# Sequence variants of a minibinder against ribosomal protein uL24

Target, large ribosomal subunit protein uL24: MASRIKKGDQVIVIAGKDKGKQGEIIRIDGHRVVVSNVNIVKRHTKPNPQRGISGGLIDREAPIHVSNIQILNPMTGKGDRVGFKILDDGCKLRIFRSTGEVIGA

Starting binder, a helical design of 83 residues: HNFTPEERARIGALFQREVDLYQAALEPIIDAYEGQESEELDELFEAFADFATAVNTFEEDGDLDGALRAQAEFVSAYREFTQ

Predicted structure:
Amino acid sequence: MASRIKKGDQVIVIAGKDKGKQGEIIRIDGHRVVVSNVNIVKRHTKPNPQRGISGGLIDREAPIHVSNIQILNPMTGKGDRVGFKILDDGCKLRIFRSTGEVIGA
Amino acid sequence: HNFTPEERARIGALFQREVDLYQAALEPIIDAYEGQESEELDELFEAFADFATAVNTFEEDGDLDGALRAQAEFVSAYREFTQ
């Protein structure tokens, strides 16, 4: 799973309460990901004046399961599967399965 | 194949209910296999994502064949994983 998606990938939420939202992967933690502007929650943050943290309820993205997302194909505007193209030297390129285009190009 | 609005809504609701049920069934599997790599697990999650996407697409375009193919692929992957 982690080898198919990477930090910085554009993804679309395909299931759950945030279905339909699109965003960039900020962080990957095993089978959970944090996606920009997705699954926004309010967290109580203790004040820490020494670090400049005033505290209170602060909005931030919480993790969602990788099964709730799919990579966003910019050519179609839809979710897609990650495929691989293996080069002669054994390096893998990630491609969009629906179009064959390289992801991140 | 054209569906009436009523048929599309009913079919879409049945698919969405199945997606919701499998999403809930996948959560403990995701938790149990955290930190482990498995080609079978990767295929299962991707097949689920395709199924959920096809259900979302069906609500917009009425493509029953696409939704049924994605459903069948996911169910096959799920059965194989849980054998």

The target site combines nonpolar residues (M1, I14, A15, V66, I69), polar residues (H31, H65, S67, N68, Q70) and basic residues (R4, K19, R32, R81). All structures and effects described here are computed predictions, untested by experiment.

Each mutant is built from and compared with the reference, the best design so far. The first reference is the starting binder, which cannot be placed reliably on the target. Residues belong to the binder unless assigned to the target.

## 1. A47L

A47L raises predicted binding and becomes the reference. The binder now adopts a defined pose, yet L47, in helix 2, makes no persistent contact with the target. The benefit may be indirect, perhaps through the binder's own packing.

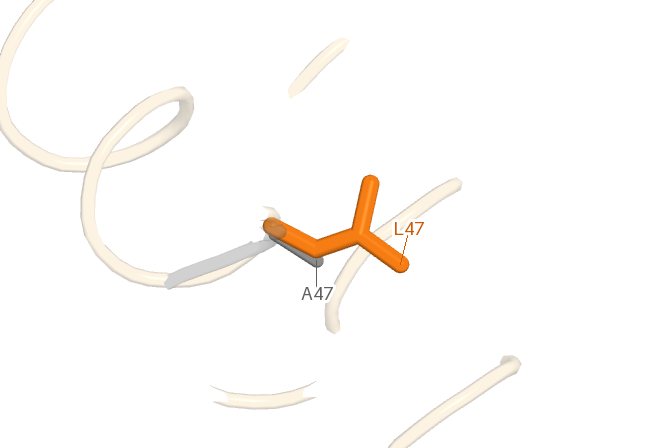
A47L, with the old binder laid onto the new pose, the old side chain gray and the new one orange; target residues, blue in close-ups, are too distant to appear. Here and below, any dashes link polar atoms that lie close in one sampled model; the text follows the consensus of the predictions, so the two can differ.

## 2. D20T

Predicted affinity after D20T stands below that of the reference. D20, in helix 1, hydrogen-bonds to the backbone of target G16, whereas threonine finds no lasting partner. The pose shifts, and Q16 and Q23 also lose contacts, suggesting that D20 helps hold helix 1 in this reference's orientation.

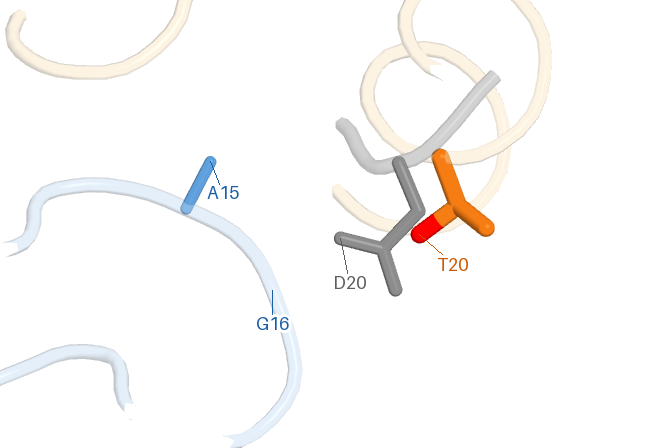
D20T beside target A15 and G16.

## 3. D20F and E27Y

With D20F and E27Y, the binder is expected to bind much less strongly. D20 had bonded to target G16, while E27 formed a salt bridge with target R32 and lay against target H65. The mutant has no reliable pose. Losing the carboxylates is a plausible cause, but the two mutations cannot be separated.

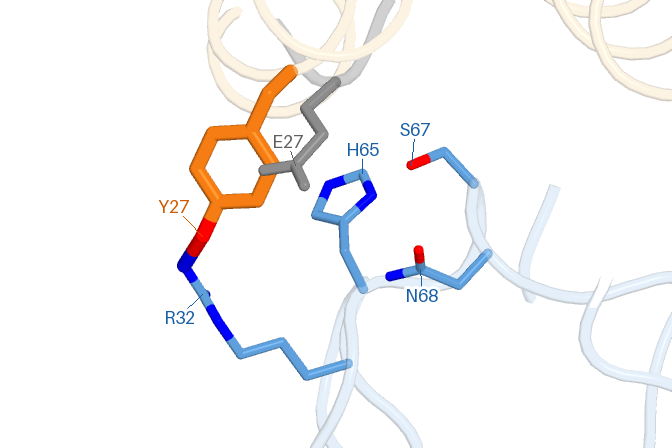
E27Y with target R32, H65, S67 and N68.

## 4. Q23M and E43G

The modelled effect of Q23M with E43G is strongly unfavorable. In the reference, Q23 rests against target A15, S67 and N68 and hydrogen-bonds to that serine, while E43 only grazes target R81. The mutant cannot be placed with confidence. Methionine lacks the bonding amide and glycine may destabilize helix 2, so either could be responsible.

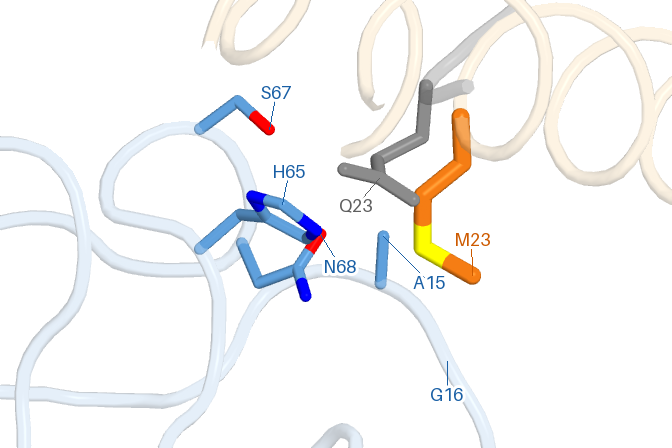
Q23M among target A15, G16, H65, S67 and N68.

## 5. T53A

T53A raises predicted binding greatly and joins A47L in the reference. T53, in helix 2, has no consistent target contact, but alanine settles against target I14. A small nonpolar side chain probably suits this hydrophobic spot better than a branched, polar one.

The pose also shifts. E39 gains a salt bridge to target R4, and D42 and F45 engage target H31. In exchange, Q16, D20 and Q23 give up contacts with target K19, G16 and A15, respectively.

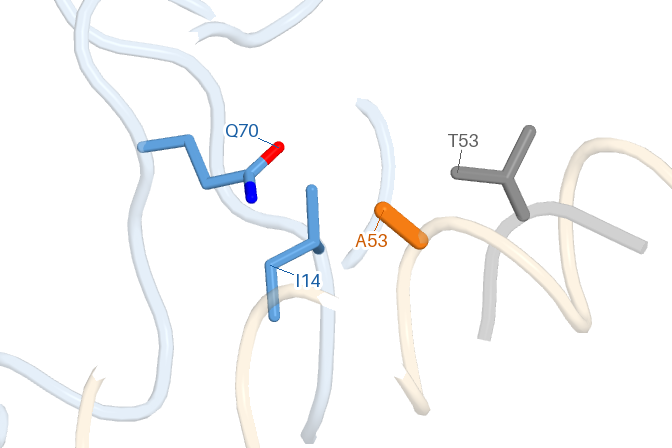
T53A beside target I14 and Q70.

## 6. F45Y

Computed affinity after F45Y stands far below that of the reference. F45, in helix 2, lies against target H31, H65 and S67. Tyrosine instead meets target M1, V66 and S67 and hydrogen-bonds to the backbone of target V66 and I69. The binder moves, and E39 and D42 lose their bonds to target R4 and H31. Accommodating the hydroxyl appears to cost more than its bonds return.

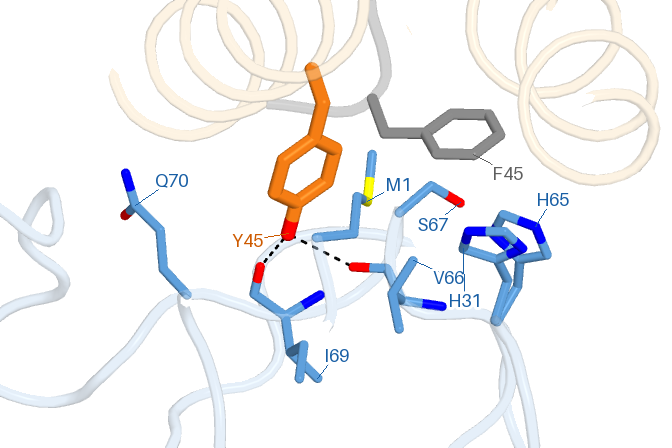
F45Y among target M1, H31, H65, V66, S67 and I69.

## 7. L47F

Carrying L47F, the binder is predicted to bind much more weakly. Both side chains merely brush target R81, so their direct contacts do not explain the drop. E43 loses its salt bridge to target R81 and D42 its hydrogen bond to target H31, which may mean that the ring disturbs its surroundings.

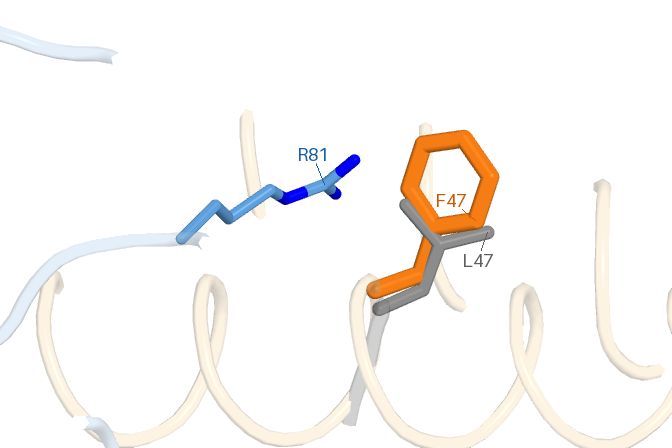
L47F near target R81.

## 8. I30N

The predicted effect of I30N is unfavorable for binding. Isoleucine and asparagine at this helix 1 position both lie against target H65. The amide may offer a poorer packing surface without earning a hydrogen bond, although the contacts alone do not settle the cause.

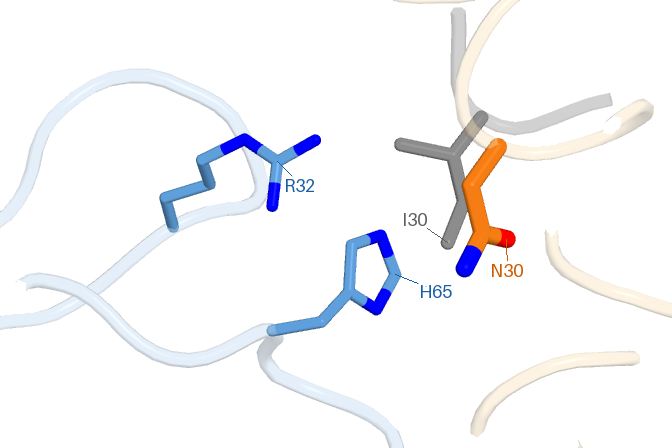
I30N beside target R32 and H65.

## 9. A49Y

A49Y sharply lowers modelled binding. A49, in helix 2, sits against target I14 and Q70. Tyrosine keeps these partners and adds packing and a backbone hydrogen bond at target I69, but the pose changes. Q16 and D20 gain contacts, while E39 loses target R4 and D42 loses target M1 and H31. The ring probably needs more room than the reference pose allows.

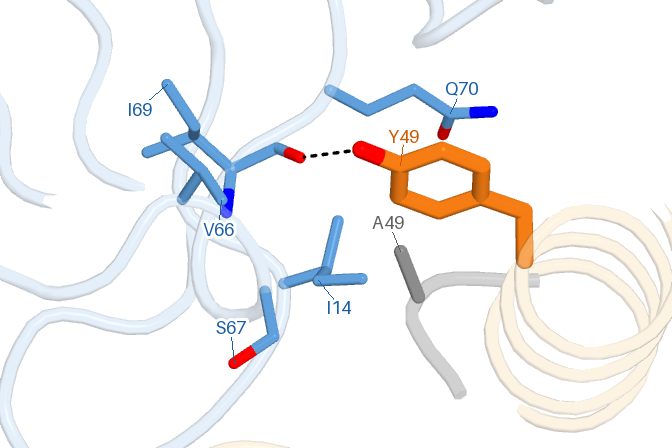
A49Y with target I14, V66, S67, I69 and Q70.

## 10. E46W

Expected affinity after E46W is far lower than that of the reference. E46, in helix 2, forms salt bridges with target R4 and R81, whereas tryptophan retains only packing against target R4. The salt bridges from E39 and E43 disappear as well. A bulky, neutral ring seems a poor match for this positively charged patch.

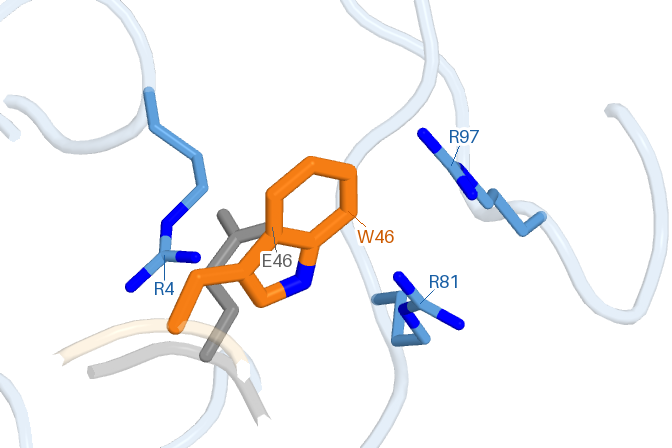
E46W near target R4, R81 and R97.

## 11. A52L

If the binder carries A52L, it is predicted to bind far less strongly. A52, in helix 2, contacts target I14, and with leucine no dependable pose emerges. The helix likely approaches too closely here to admit a larger side chain, even a hydrophobic one.

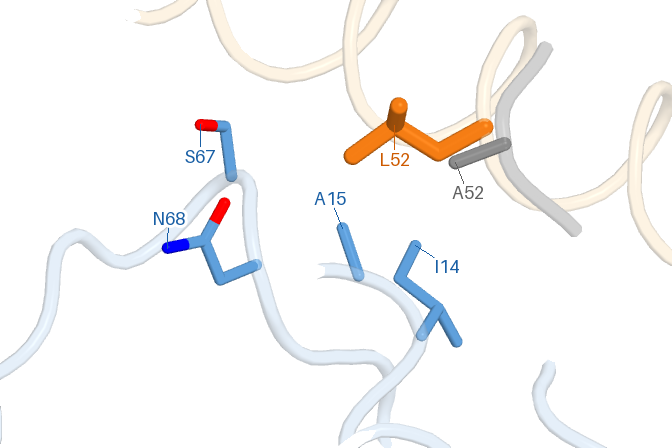
A52L beside target I14, A15, S67 and N68.

## 12. E27W and L47D

The computed effect of E27W with L47D is highly unfavorable. E27 and L47 have only marginal contact with target R32 and R81, respectively. In the mutant, W27 lies against target H65 and D47 forms a salt bridge with target R81. However, F45 parts from target H31 and H65, and D42 loses its bond to target H31. These losses may outweigh the gains, though neither mutation can be blamed alone.

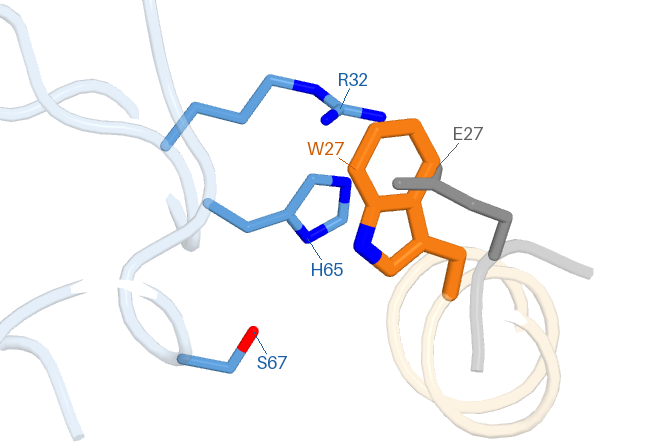
E27W with target R32, H65 and S67.

## 13. F45L and V75I

Together, F45L and V75I send predicted binding steeply down. L45 touches target M1 and S67 but lacks phenylalanine's contacts with target H31 and H65, and A53 separates from target I14. Position 75, in helix 3, has no stable target contact before or after, making F45L the likelier cause.

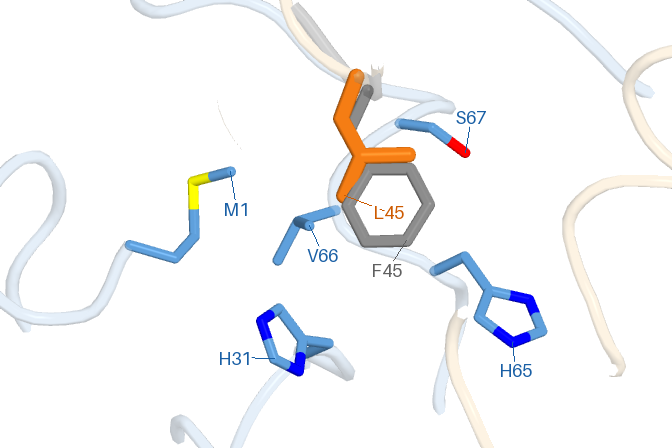
F45L in the double mutant, among target M1, H31, H65, V66 and S67.

## 14. F45L

Predicted affinity after F45L alone also stands far below that of the reference, so the loss does not require V75I. Leucine again meets target M1 and S67 while missing target H31 and H65, and A53 again leaves target I14. Given the tyrosine result, this position appears to favor an aromatic ring without a polar tip.

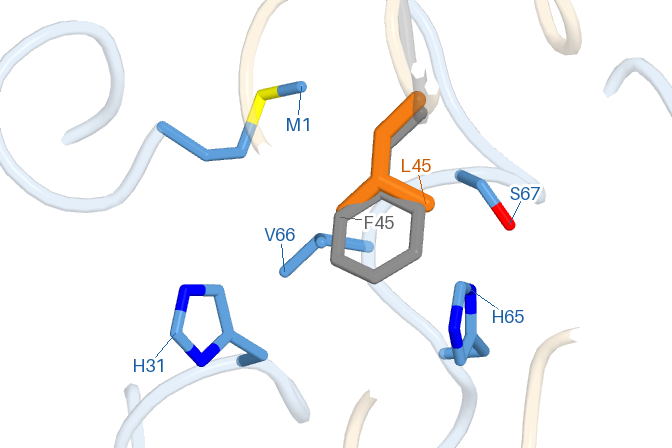
F45L alone, among target M1, H31, H65, V66 and S67.

## 15. F45Y and F48I

With F45Y and F48I, the binder is expected to bind much more weakly. In the reference, both helix 2 rings contact target S67, and F45 also reaches target H31 and H65. The mutant's placement is uncertain. Because F45Y is already damaging alone, the contribution of F48I remains unknown.

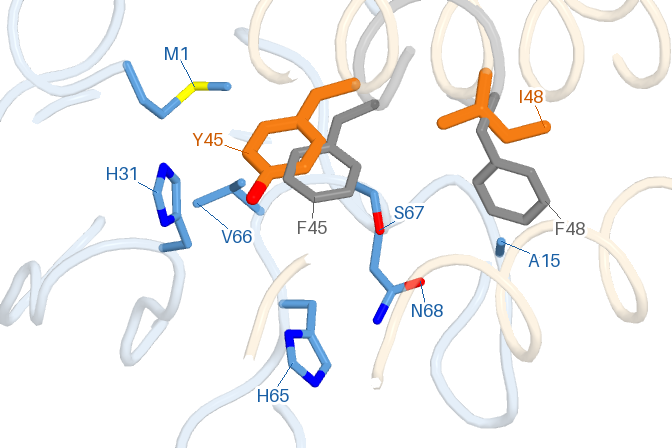
F45Y and F48I with target M1, A15, H31, H65, V66, S67 and N68.

## 16. Q23T

The modelled effect of Q23T is markedly unfavorable. Q23 hydrogen-bonds to target N68, whereas threonine only skims target A15 and N68. E39 and D42 also lose their bonds to target R4 and H31. Threonine is polar but probably too short to stand in for glutamine.

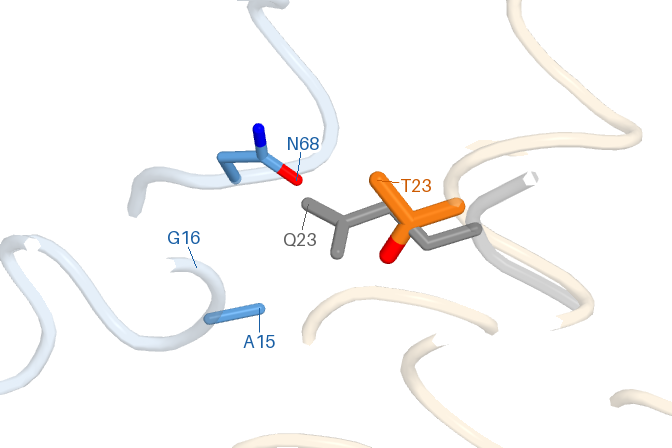
Q23T beside target A15, G16 and N68.

## 17. I30S and L47Q

I30S with L47Q raises predicted binding, and both enter the reference. S30 keeps isoleucine's contact with target H65 and adds hydrogen bonds to target H31 and H65, including a backbone bond to the former. Q47, like leucine, scarcely reaches target R81. F45 and F48 gain contacts with target V66 and A15, while D42 loses its bond to target H31. The serine's bonds offer a plausible explanation, but neither mutation is tested alone.

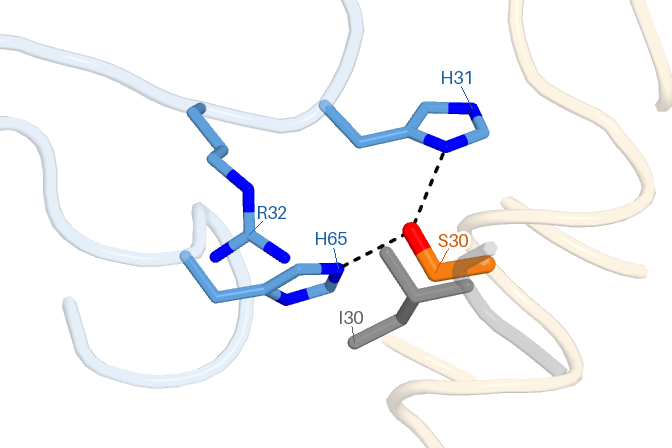
I30S with target H31, R32 and H65.

## 18. Q36H

Computed affinity after Q36H stands about level with that of the reference, which is retained. Neither side chain at this loop position maintains contact with the target, consistent with a neutral change.

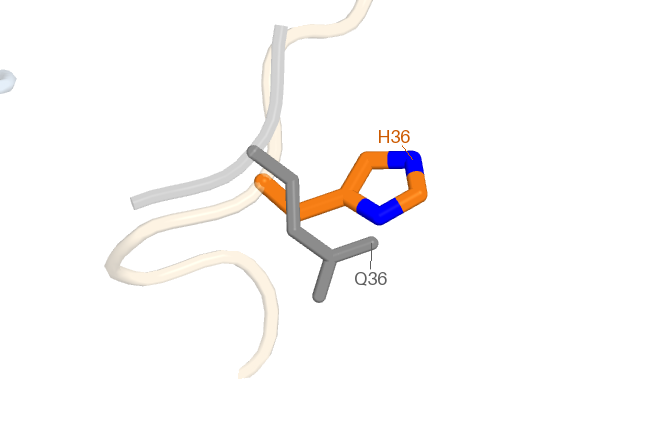
Q36H, with no target residue near enough to be drawn.

## Final design and target preferences

The best design overall is mutant 17: HNFTPEERARIGALFQREVDLYQAALEPISDAYEGQESEELDELFEQFADFAAAVNTFEEDGDLDGALRAQAEFVSAYREFTQ

It differs from the start by I30S, A47Q and T53A, is predicted to bind far better, and has a confidently modelled interface.

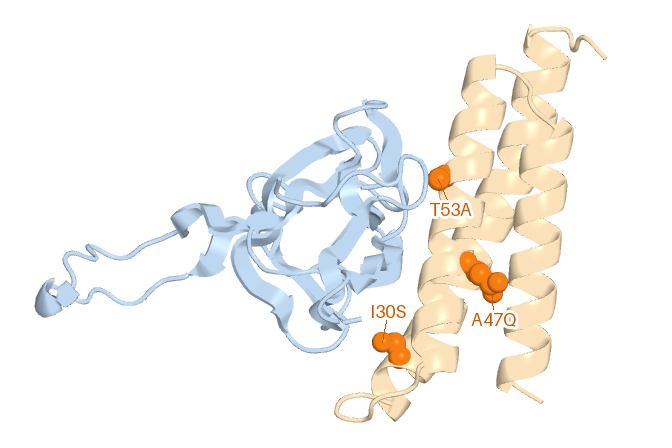
The final complex, with the target pale blue, the binder pale orange and the side chains changed by I30S, A47Q and T53A as orange spheres.

The predictions favor a nonpolar face on helix 2 with closely matched side-chain sizes. Phenylalanine is preferred at 45, where it meets target M1, H31, H65, V66 and S67, alongside F48 against target A15 and S67. Alanines at 49, 52 and 53 fit around target I14.

Around this face, the favored design pairs acidic side chains with the target's basic ones. E46 bridges target R4 and R81, E43 and D50 also engage target R81, E27 and D31 pair with target R32, and E59 pairs with target K19. Of these, only E46 is mutated alone. Neutral polar residues supply hydrogen bonds: Q23 to target N68, S30 to target H31 and H65, and Q16 and N56 to target K19.

The predictions disfavor enlarging the alanines near target I14, tyrosine or leucine at 45, tryptophan at 46, phenylalanine at 47, threonine at 23 and asparagine at 30. They also caution against gaining a hydrogen bond or salt bridge at the expense of the surrounding fit.